The target was a nuclear transport factor 2 family protein from Cyanobacteriota.

Target sequence: METREIAVIERLQQAQNAQNLEALLACFAPNFQGNHPLHPERELEGIEGARKNWSGIFHAIPNFHSELLRSAVEGDTAWAEWYWFGTHRDGSQFGMRGVTILGIQADQIEWARLYMEPVSASSE

Starting binder, a nanobody (VHH) numbered sequentially along its chain: QVQLVESGGGLVQAGGSLRLSCAASGFTVKDYTMYWYRQAPGKEREWVAAIIGIFAIREYADSVKGRFTISRDNAKNTVYLQMNSLKPEDTAVYYCYVFEDEDYWGQGTQVTVSA

Computed backbone of the complex, before any changes:
Amino acid sequence: METREIAVIERLQQAQNAQNLEALLACFAPNFQGNHPLHPERELEGIEGARKNWSGIFHAIPNFHSELLRSAVEGDTAWAEWYWFGTHRDGSQFGMRGVTILGIQADQIEWARLYMEPVSASSE
Amino acid sequence: QVQLVESGGGLVQAGGSLRLSCAASGFTVKDYTMYWYRQAPGKEREWVAAIIGIFAIREYADSVKGRFTISRDNAKNTVYLQMNSLKPEDTAVYYCYVFEDEDYWGQGTQVTVSA
Repeated sequence: METREIAVIERLQQAQNAQNLEALLACFAPNFQGNHPLHPERELEGIEGARKNWSGIFHAIPNFHSELLRSAVEGDTAWAEWYWFGTHRDGSQFGMRGVTILGIQADQIEWARLYMEPVSASSE
Repeated sequence: QVQLVESGGGLVQAGGSLRLSCAASGFTVKDYTMYWYRQAPGKEREWVAAIIGIFAIREYADSVKGRFTISRDNAKNTVYLQMNSLKPEDTAVYYCYVFEDEDYWGQGTQVTVSA
């Protein structure tokens, strides 16, 4: 039914929606590397890079919500389309949409290529 | 040891511009969520802007939206606040802030906007 790769994506989503940093980090392999091809300066280096990034996101957006819109799997590679949204601690709206491409080995994400961009969260 | 040092404050006429800098040490700004806050005399410290995580998600208080821009230069390990179309009500001490396991604040830099 669901593939191993889809199960990893769903675990990641659940951790994001629970703001559970340790569960989120458990989705990543010890040698994890993530990059942002449209913003090359945004290289994520290892688990500690992910920890710093997501710790800050959950602190800034305490109700962070991750909606998985679509996914596809080819071999050990998964494509996931996301809508991320929430409310900043001081009331302003946050929104982000895009695609992540994930290399998955042994039920963990080994590498990620992220095409996530901000969108207007203010919608009438 | 985490340290934040703000600079770039000063006296400016209404309608003018200033750029504040927050030089960071003890950590690398690219992975972190960094904030600007301000505190006017007799008022509570209020949030102004944030640059969130490695995605550089930028958020602004309604009172500064469209006038202020937060940015960062990872090579210089520095976060900026570009303040345009300044108003007298923007007068405050501006603080850089980061949260890791605890709160870290800079010393603040004074911005004074005359009518």

Nothing was tested in the lab, and all structures and effects on binding were predicted by a model.

Under F55M, the first trial, the predicted affinity of the binder moved downward. In CDR2, Phe55 had nestled among the target's His36, Ile57, Trp84, Met96, Leu114 and Met116, with a backbone hydrogen bond to Arg42. The methionine variant could not be placed reliably, so its contacts were unknown. A flexible chain may have filled this largely hydrophobic pocket less well than a broad, rigid ring.

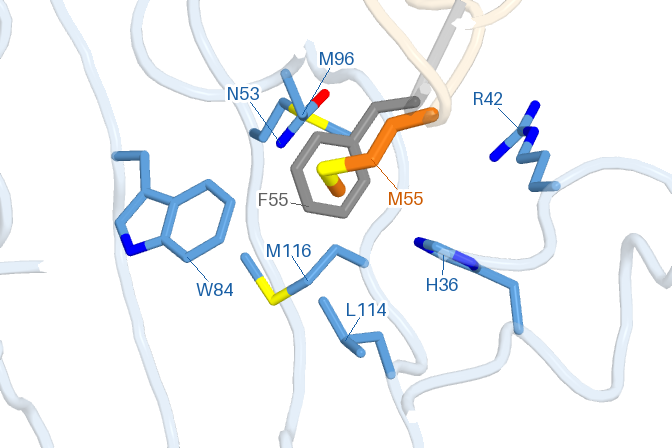
F55M beside target His36, Arg42, Asn53, Trp84, Met96, Leu114 and Met116, with the old side chain gray, the new one orange and target residues blue. The close-ups each come from a single predicted structure, whose polar contacts are dashed; the text follows the consensus of the predictions, so the two can differ.

With F99N, in CDR3, the modelled complex seemed more loosely bound. Phe99 had rested against the target's His59, and the model found no dependable arrangement for the variant. The small, polar asparagine probably could not replace the flat surface that an aromatic ring offers a histidine.

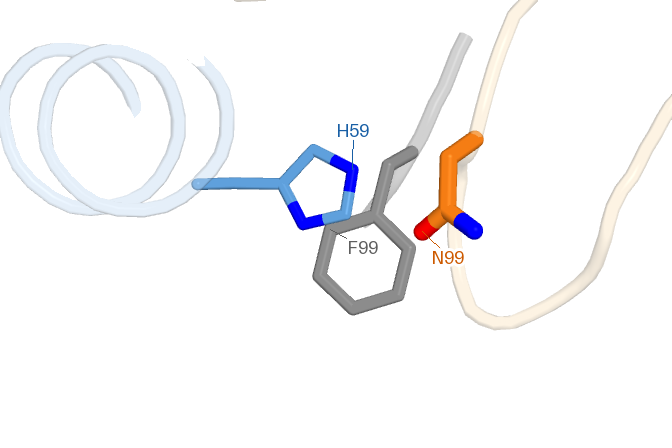
F99N with the target's His59.

I54D in the binder's CDR2 was expected to lower affinity sharply. Ile54 had lain against the target's Arg42, Glu43, Leu44 and Asn53, while its backbone hydrogen-bonded to Arg42 and Asn53. The variant's binding mode was uncertain. Aspartate would have removed nonpolar surface and put a negative charge in a confined spot near Glu43, costs that the nearby arginine apparently did not repay.

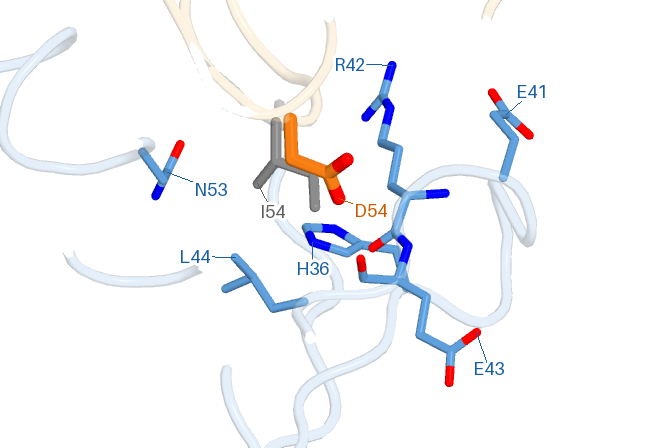
I54D, overlaid on the parent's pose, with target His36, Glu41, Arg42, Glu43, Leu44 and Asn53.

Variant Y35F, assessed against the target, showed a predicted loss in affinity. Tyr35 in CDR1 had formed a hydrogen bond with the target's His59, and no trustworthy complex emerged after the mutation. Phenylalanine kept the bulk of the ring without its hydroxyl, so it may have taken up the same room while giving nothing polar in return.

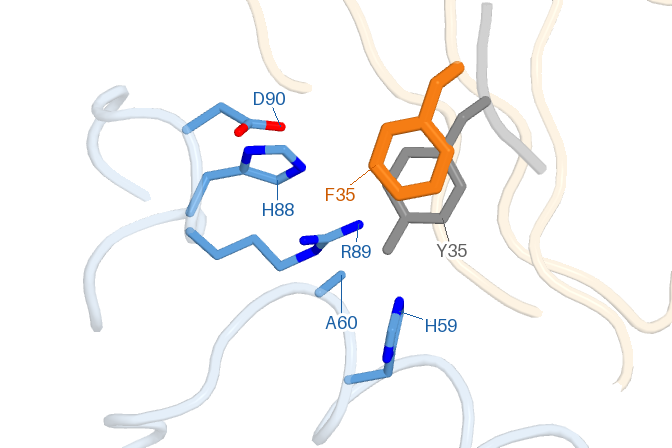
Y35F near target His59, Ala60, His88, Arg89 and Asp90.

From what the model said, A50N likely diminished binding. Ala50 in CDR2 had only grazed the target's His88, and the variant did not settle into a clear position. That faint contact explained little, though a larger, polar side chain may have been hard to accommodate there. The starting binder remained the parent sequence.

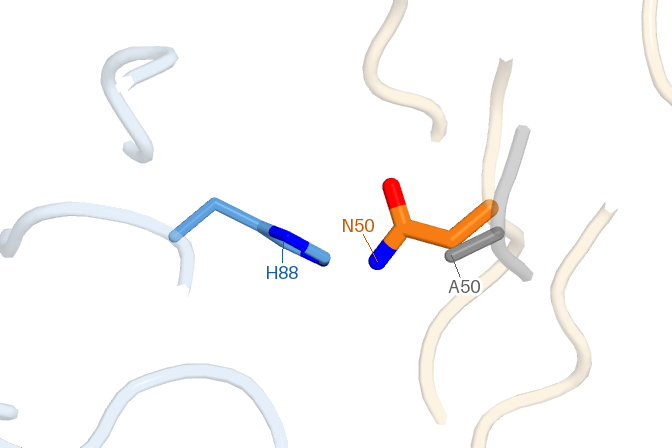
A50N with the target's His88.

Under D31F, in CDR1, predicted affinity rose. Asp31 had sat against the target's Lys52, whereas Phe31 lay on Leu44 and Gly49, and both made a backbone-to-backbone hydrogen bond with Asn53. The ring plausibly helped by covering a leucine and the surface that a glycine leaves open on a helix. Elsewhere, the binder's Lys30 traded its salt bridge with Glu45 for a hydrogen bond to the Glu41 backbone, its Glu100 paired with Lys52, and its Tyr97 drew away from His59. This variant became the parent sequence.

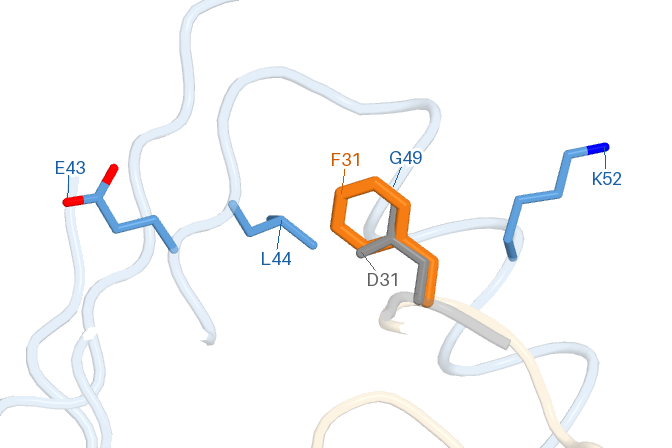
D31F among target Glu43, Leu44, Gly49 and Lys52.

With Y35A, the modelled complex seemed much more tightly bound. The tyrosine's hydrogen bond to the target's His59 disappeared, and Ala35 made no lasting contact of its own, but the binder's Phe55 now also reached the target's Trp54. That hydrogen bond was evidently dispensable. Together with Y35F, the result suggested that a ring here was an obstacle, only partly compensated by the hydroxyl, and that removing it let the binder seat better. The mutation was carried forward.

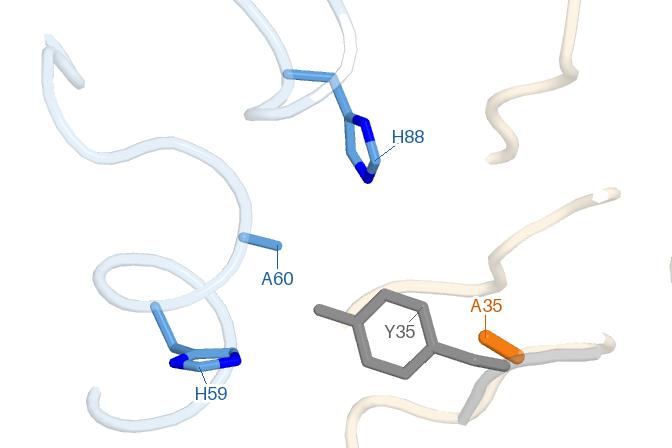
Y35A near target His59, Ala60 and His88.

F99Y in the binder was expected to leave affinity essentially intact. Tyrosine leaned on the target's His59 as phenylalanine had, and its hydroxyl added no steady interaction. Set beside F99N, this pointed to the ring as the useful feature. The parent sequence kept Phe99.

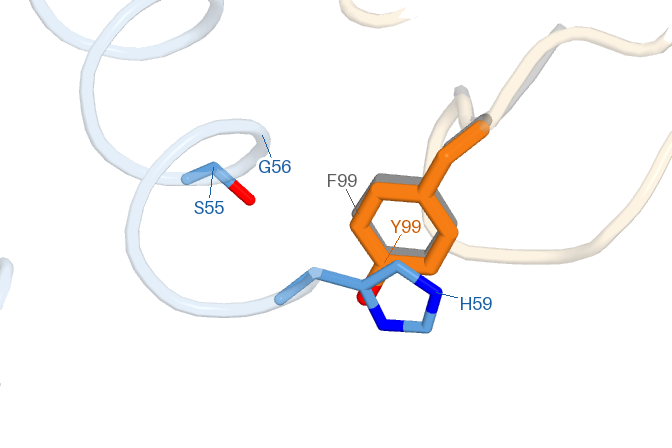
F99Y with target Ser55, Gly56 and His59.

Variant E59I, in CDR2, gave a computed gain in affinity. Both side chains touched the target's His88, but the surroundings shifted. In the binder's framework, Tyr37 gained a hydrogen bond and close contact with the target's Asp90, and Trp47 reached Gly91. Meanwhile the binder's Thr33 lost its hydrogen bond to the Gly56 backbone, Ile52 left Ala60, and Phe55 left Met116. An uncharged, hydrophobic side chain may have helped the framework close onto this acidic loop. E59I joined D31F and Y35A in the parent sequence.

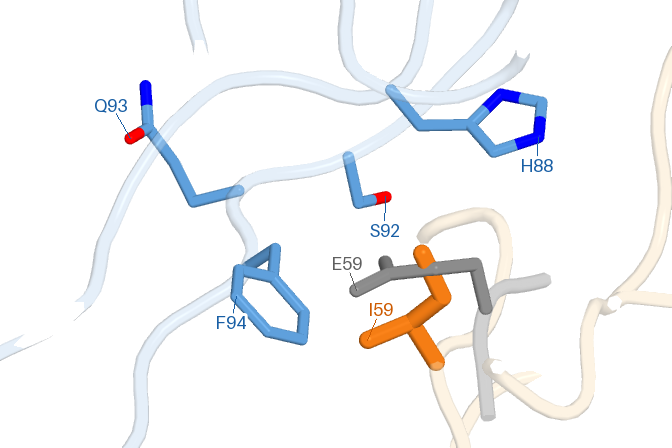
E59I beside target His88, Ser92, Gln93 and Phe94.

From what the model said, I59S likely weakened binding. Serine still met the target's His88, but the binder's Tyr37 let go of Asp90 and its Lys30 no longer rested on Arg42. Contacts with the target's Ala60, Met116 and Gly56 appeared without making up the difference. Since serine is also uncharged, isoleucine's advantage seemed to involve its nonpolar bulk, and it was retained.

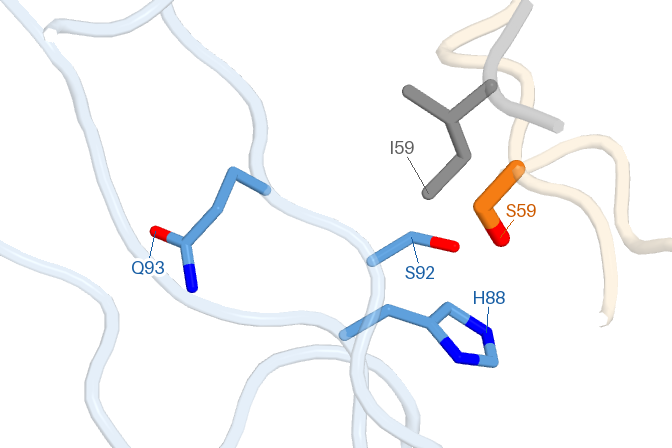
I59S beside target His88, Ser92 and Gln93.

Under F31Y, predicted affinity hardly moved. Tyr31 covered the target's Leu44, Gly49 and Lys52, as Phe31 did in the parent sequence, although the backbone hydrogen bond with Asn53 was absent. Either aromatic ring appeared to suit this patch, and Phe31 stayed.

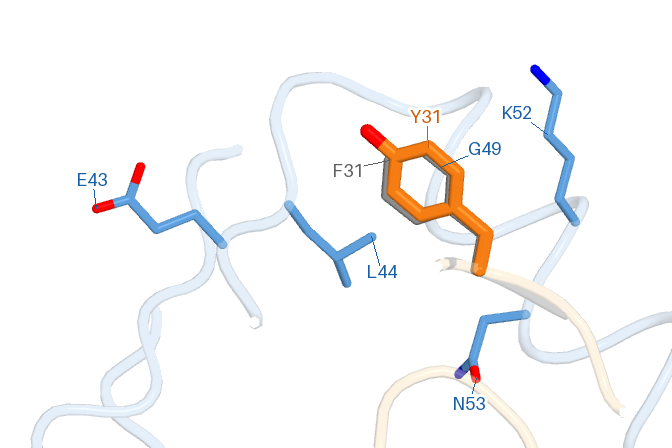
F31Y among target Glu43, Leu44, Gly49, Lys52 and Asn53.

With F99R, the modelled complex seemed far more loosely bound. Arginine stayed against the target's His59 and even hydrogen-bonded to it. However, the binder's Phe31 lost its backbone bond with Asn53 and its Tyr37 eased off Asp90, while its Lys30 moved from Arg42 to a salt bridge with Glu45. The long, charged side chain may have nudged the whole binder out of place. Like asparagine, it was a poor substitute for an aromatic ring.

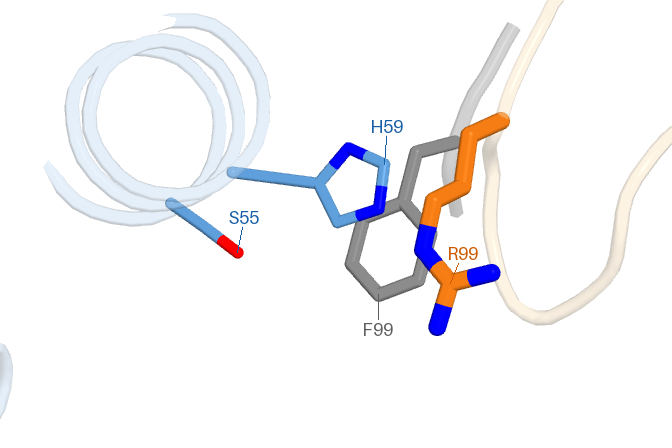
F99R with target Ser55 and His59.

Y32D in the binder's CDR1 was expected to make little difference to affinity. Tyr32 had lain along the target's Lys52, whereas aspartate only brushed it and formed no salt bridge despite the opposite charges. The tyrosine's contact therefore seemed to contribute little. The parent sequence was unchanged.

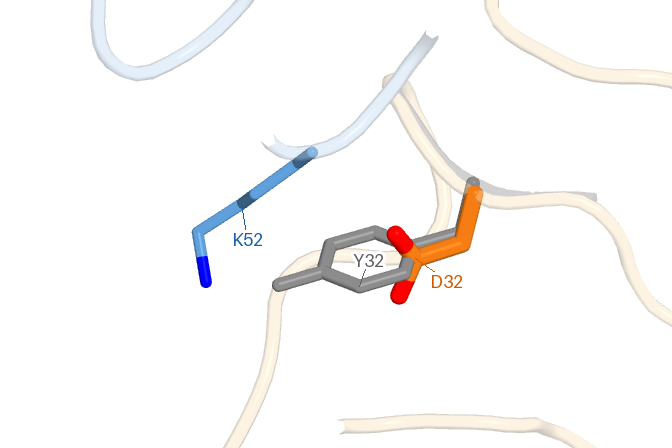
Y32D with the target's Lys52.

Variant T33N, also in CDR1, showed a large predicted loss in affinity. Thr33 had skimmed the target's Gly56, Ile57 and Ala60, while asparagine pressed against Gly56 and hydrogen-bonded to His59. As with F99R, the binder's Phe31 lost its bond with Asn53, its Tyr37 loosened from Asp90, and its Lys30 turned toward Glu45. The slightly longer side chain probably lacked room against the helix, so its new hydrogen bond came at the expense of the wider fit.

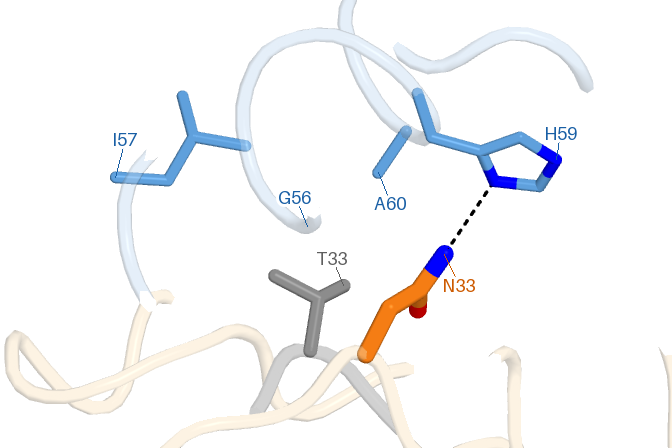
T33N against target Gly56, Ile57, His59 and Ala60.

From what the model said, I52Y likely diminished binding greatly. Ile52 in CDR2 had fitted against the target's Ile57, Ile61 and Phe94. Tyrosine kept Ile61 and Phe94, but gave up Ile57 and extended to Ala60 and His88. At the same time, the binder's Ile59 lost His88 and its Trp47 lost Gly91. The ring seemed too large for this hydrophobic site and appeared to displace its neighbors.

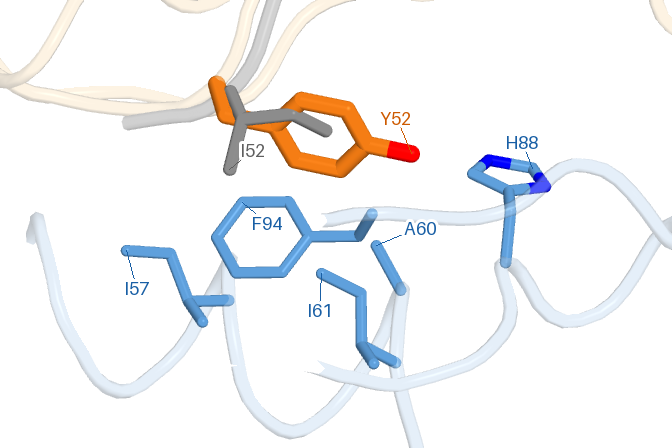
I52Y among target Ile57, Ala60, Ile61, His88 and Phe94.

Under E100D, in CDR3, predicted affinity stayed about level. Glu100 had no persistent partner in the current parent sequence, whereas aspartate formed a salt bridge with the target's Lys52. Exposed ion pairs often yield little because water already solvates both charges well, which may have been the case here. The mutation was not adopted.

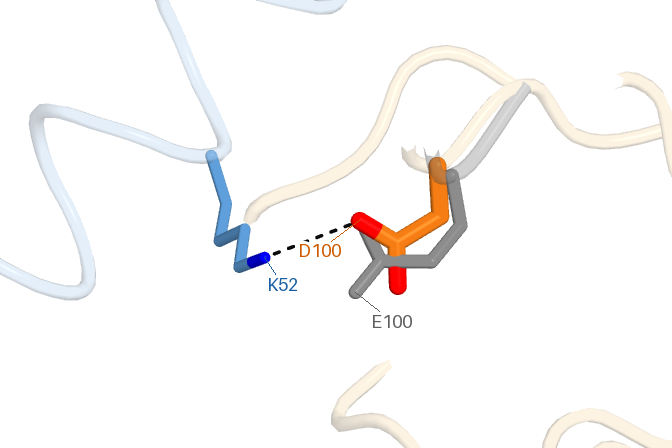
E100D with the target's Lys52.

With K30Y, in CDR1, the modelled complex seemed less tightly bound. Lys30 had hydrogen-bonded to the backbone of the target's Glu41 and Glu43 and rested on Arg42. Tyrosine spread over the same stretch and bonded to the backbone of Arg42 and Glu43, and the binder's Ile54 gained contact with His36. These contacts did not account for the decline, but a positive charge may have suited this glutamate-rich loop better than a ring.

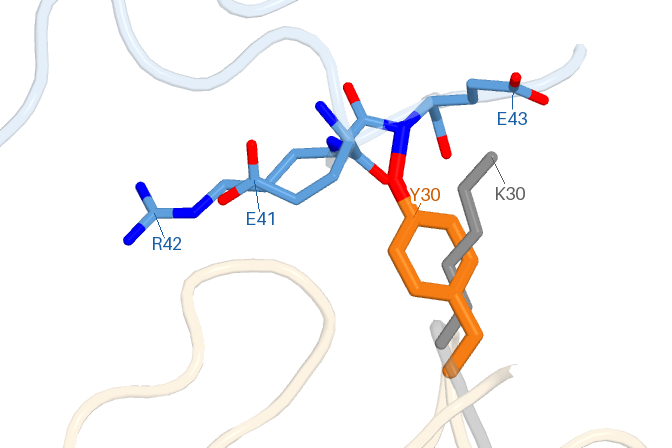
K30Y along target Glu41, Arg42 and Glu43.

Y97T in the binder's CDR3 was expected to reduce affinity severely. Tyr97 had made only a glancing contact with the target's His59, and threonine made no steady one. The larger changes were remote: the binder's Lys30 lost Glu41 and Arg42, and its Phe31 lost the bond with Asn53, while contacts formed with the target's His88, Ser92 and Met116. The tyrosine may have supported the binder's own loops or its angle of approach, since its direct contact was too slight to explain the result.

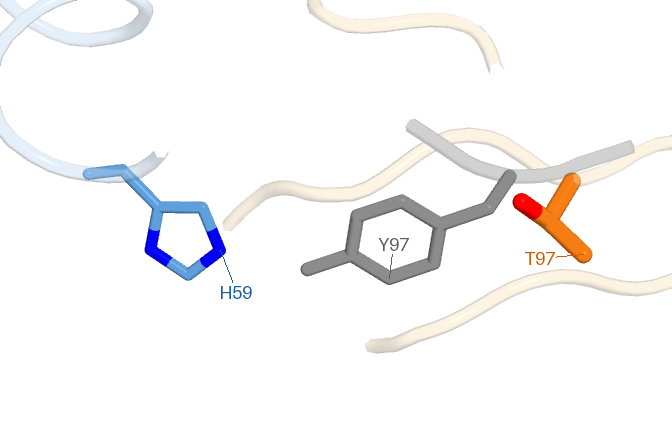
Y97T with the target's His59.

Variant E100Y gave a computed loss in affinity. Glu100 had made no steady contact, and tyrosine merely brushed the target's Ser55. The binder's Phe31 again lost its backbone bond with Asn53, and both it and Lys30 picked up Glu45. Since aspartate had been tolerated, a negative charge near the target's Lys52 may have helped even without a stable salt bridge.

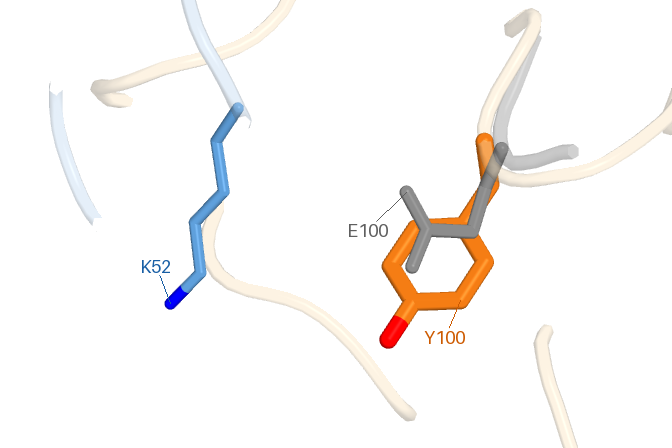
E100Y with the target's Lys52.

The best design overall carried D31F, Y35A and E59I. It had a confidently modelled interface and was predicted to bind much more strongly than the starting nanobody.

Final sequence: QVQLVESGGGLVQAGGSLRLSCAASGFTVKFYTMAWYRQAPGKEREWVAAIIGIFAIRIYADSVKGRFTISRDNAKNTVYLQMNSLKPEDTAVYYCYVFEDEDYWGQGTQVTVSA

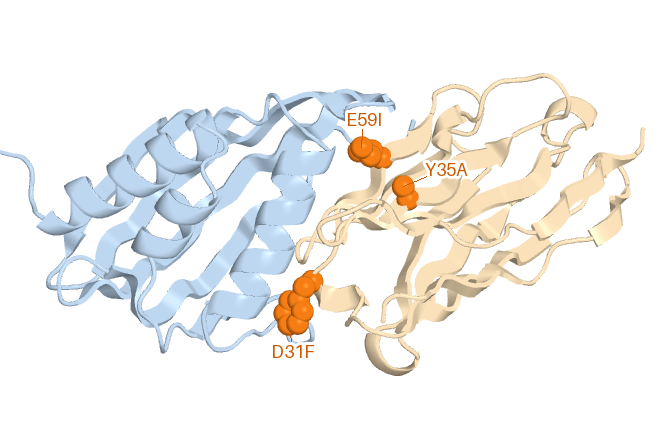
The final complex, with the target pale blue, the binder pale orange and the side chains that differ from the start shown as orange spheres.

The predictions favored an interface built around a hydrophobic CDR2. The binder's Phe55 filled the pocket around the target's Trp54, Ile57, Trp84, Met96 and Leu114, flanked by Ile54 against Leu44 and a compact Ile52 against Ile61 and Phe94. They also favored phenylalanine or tyrosine at binder position 31, over the target's Leu44 and Gly49, and at position 99, against His59. Isoleucine was preferred at binder position 59, beside the target's His88, with the framework's Tyr37 and Trp47 meeting the loop around Asp90. Lysine suited binder position 30 at the target's acidic Glu41 to Glu43 stretch, either acidic residue served at 100, and Tyr97 was worth keeping despite its slight contact.

The model preferred small side chains at binder positions 33, 35 and 50, with the largest predicted gain coming from alanine at 35. It disfavored methionine at 55, aspartate at 54, serine at 59, tyrosine at 30, 52 or 100, and asparagine or arginine at 99. Added hydrogen bonds to the target's His59 and an added salt bridge to its Lys52 brought no predicted benefit, and well-fitted nonpolar side chains appeared to matter more.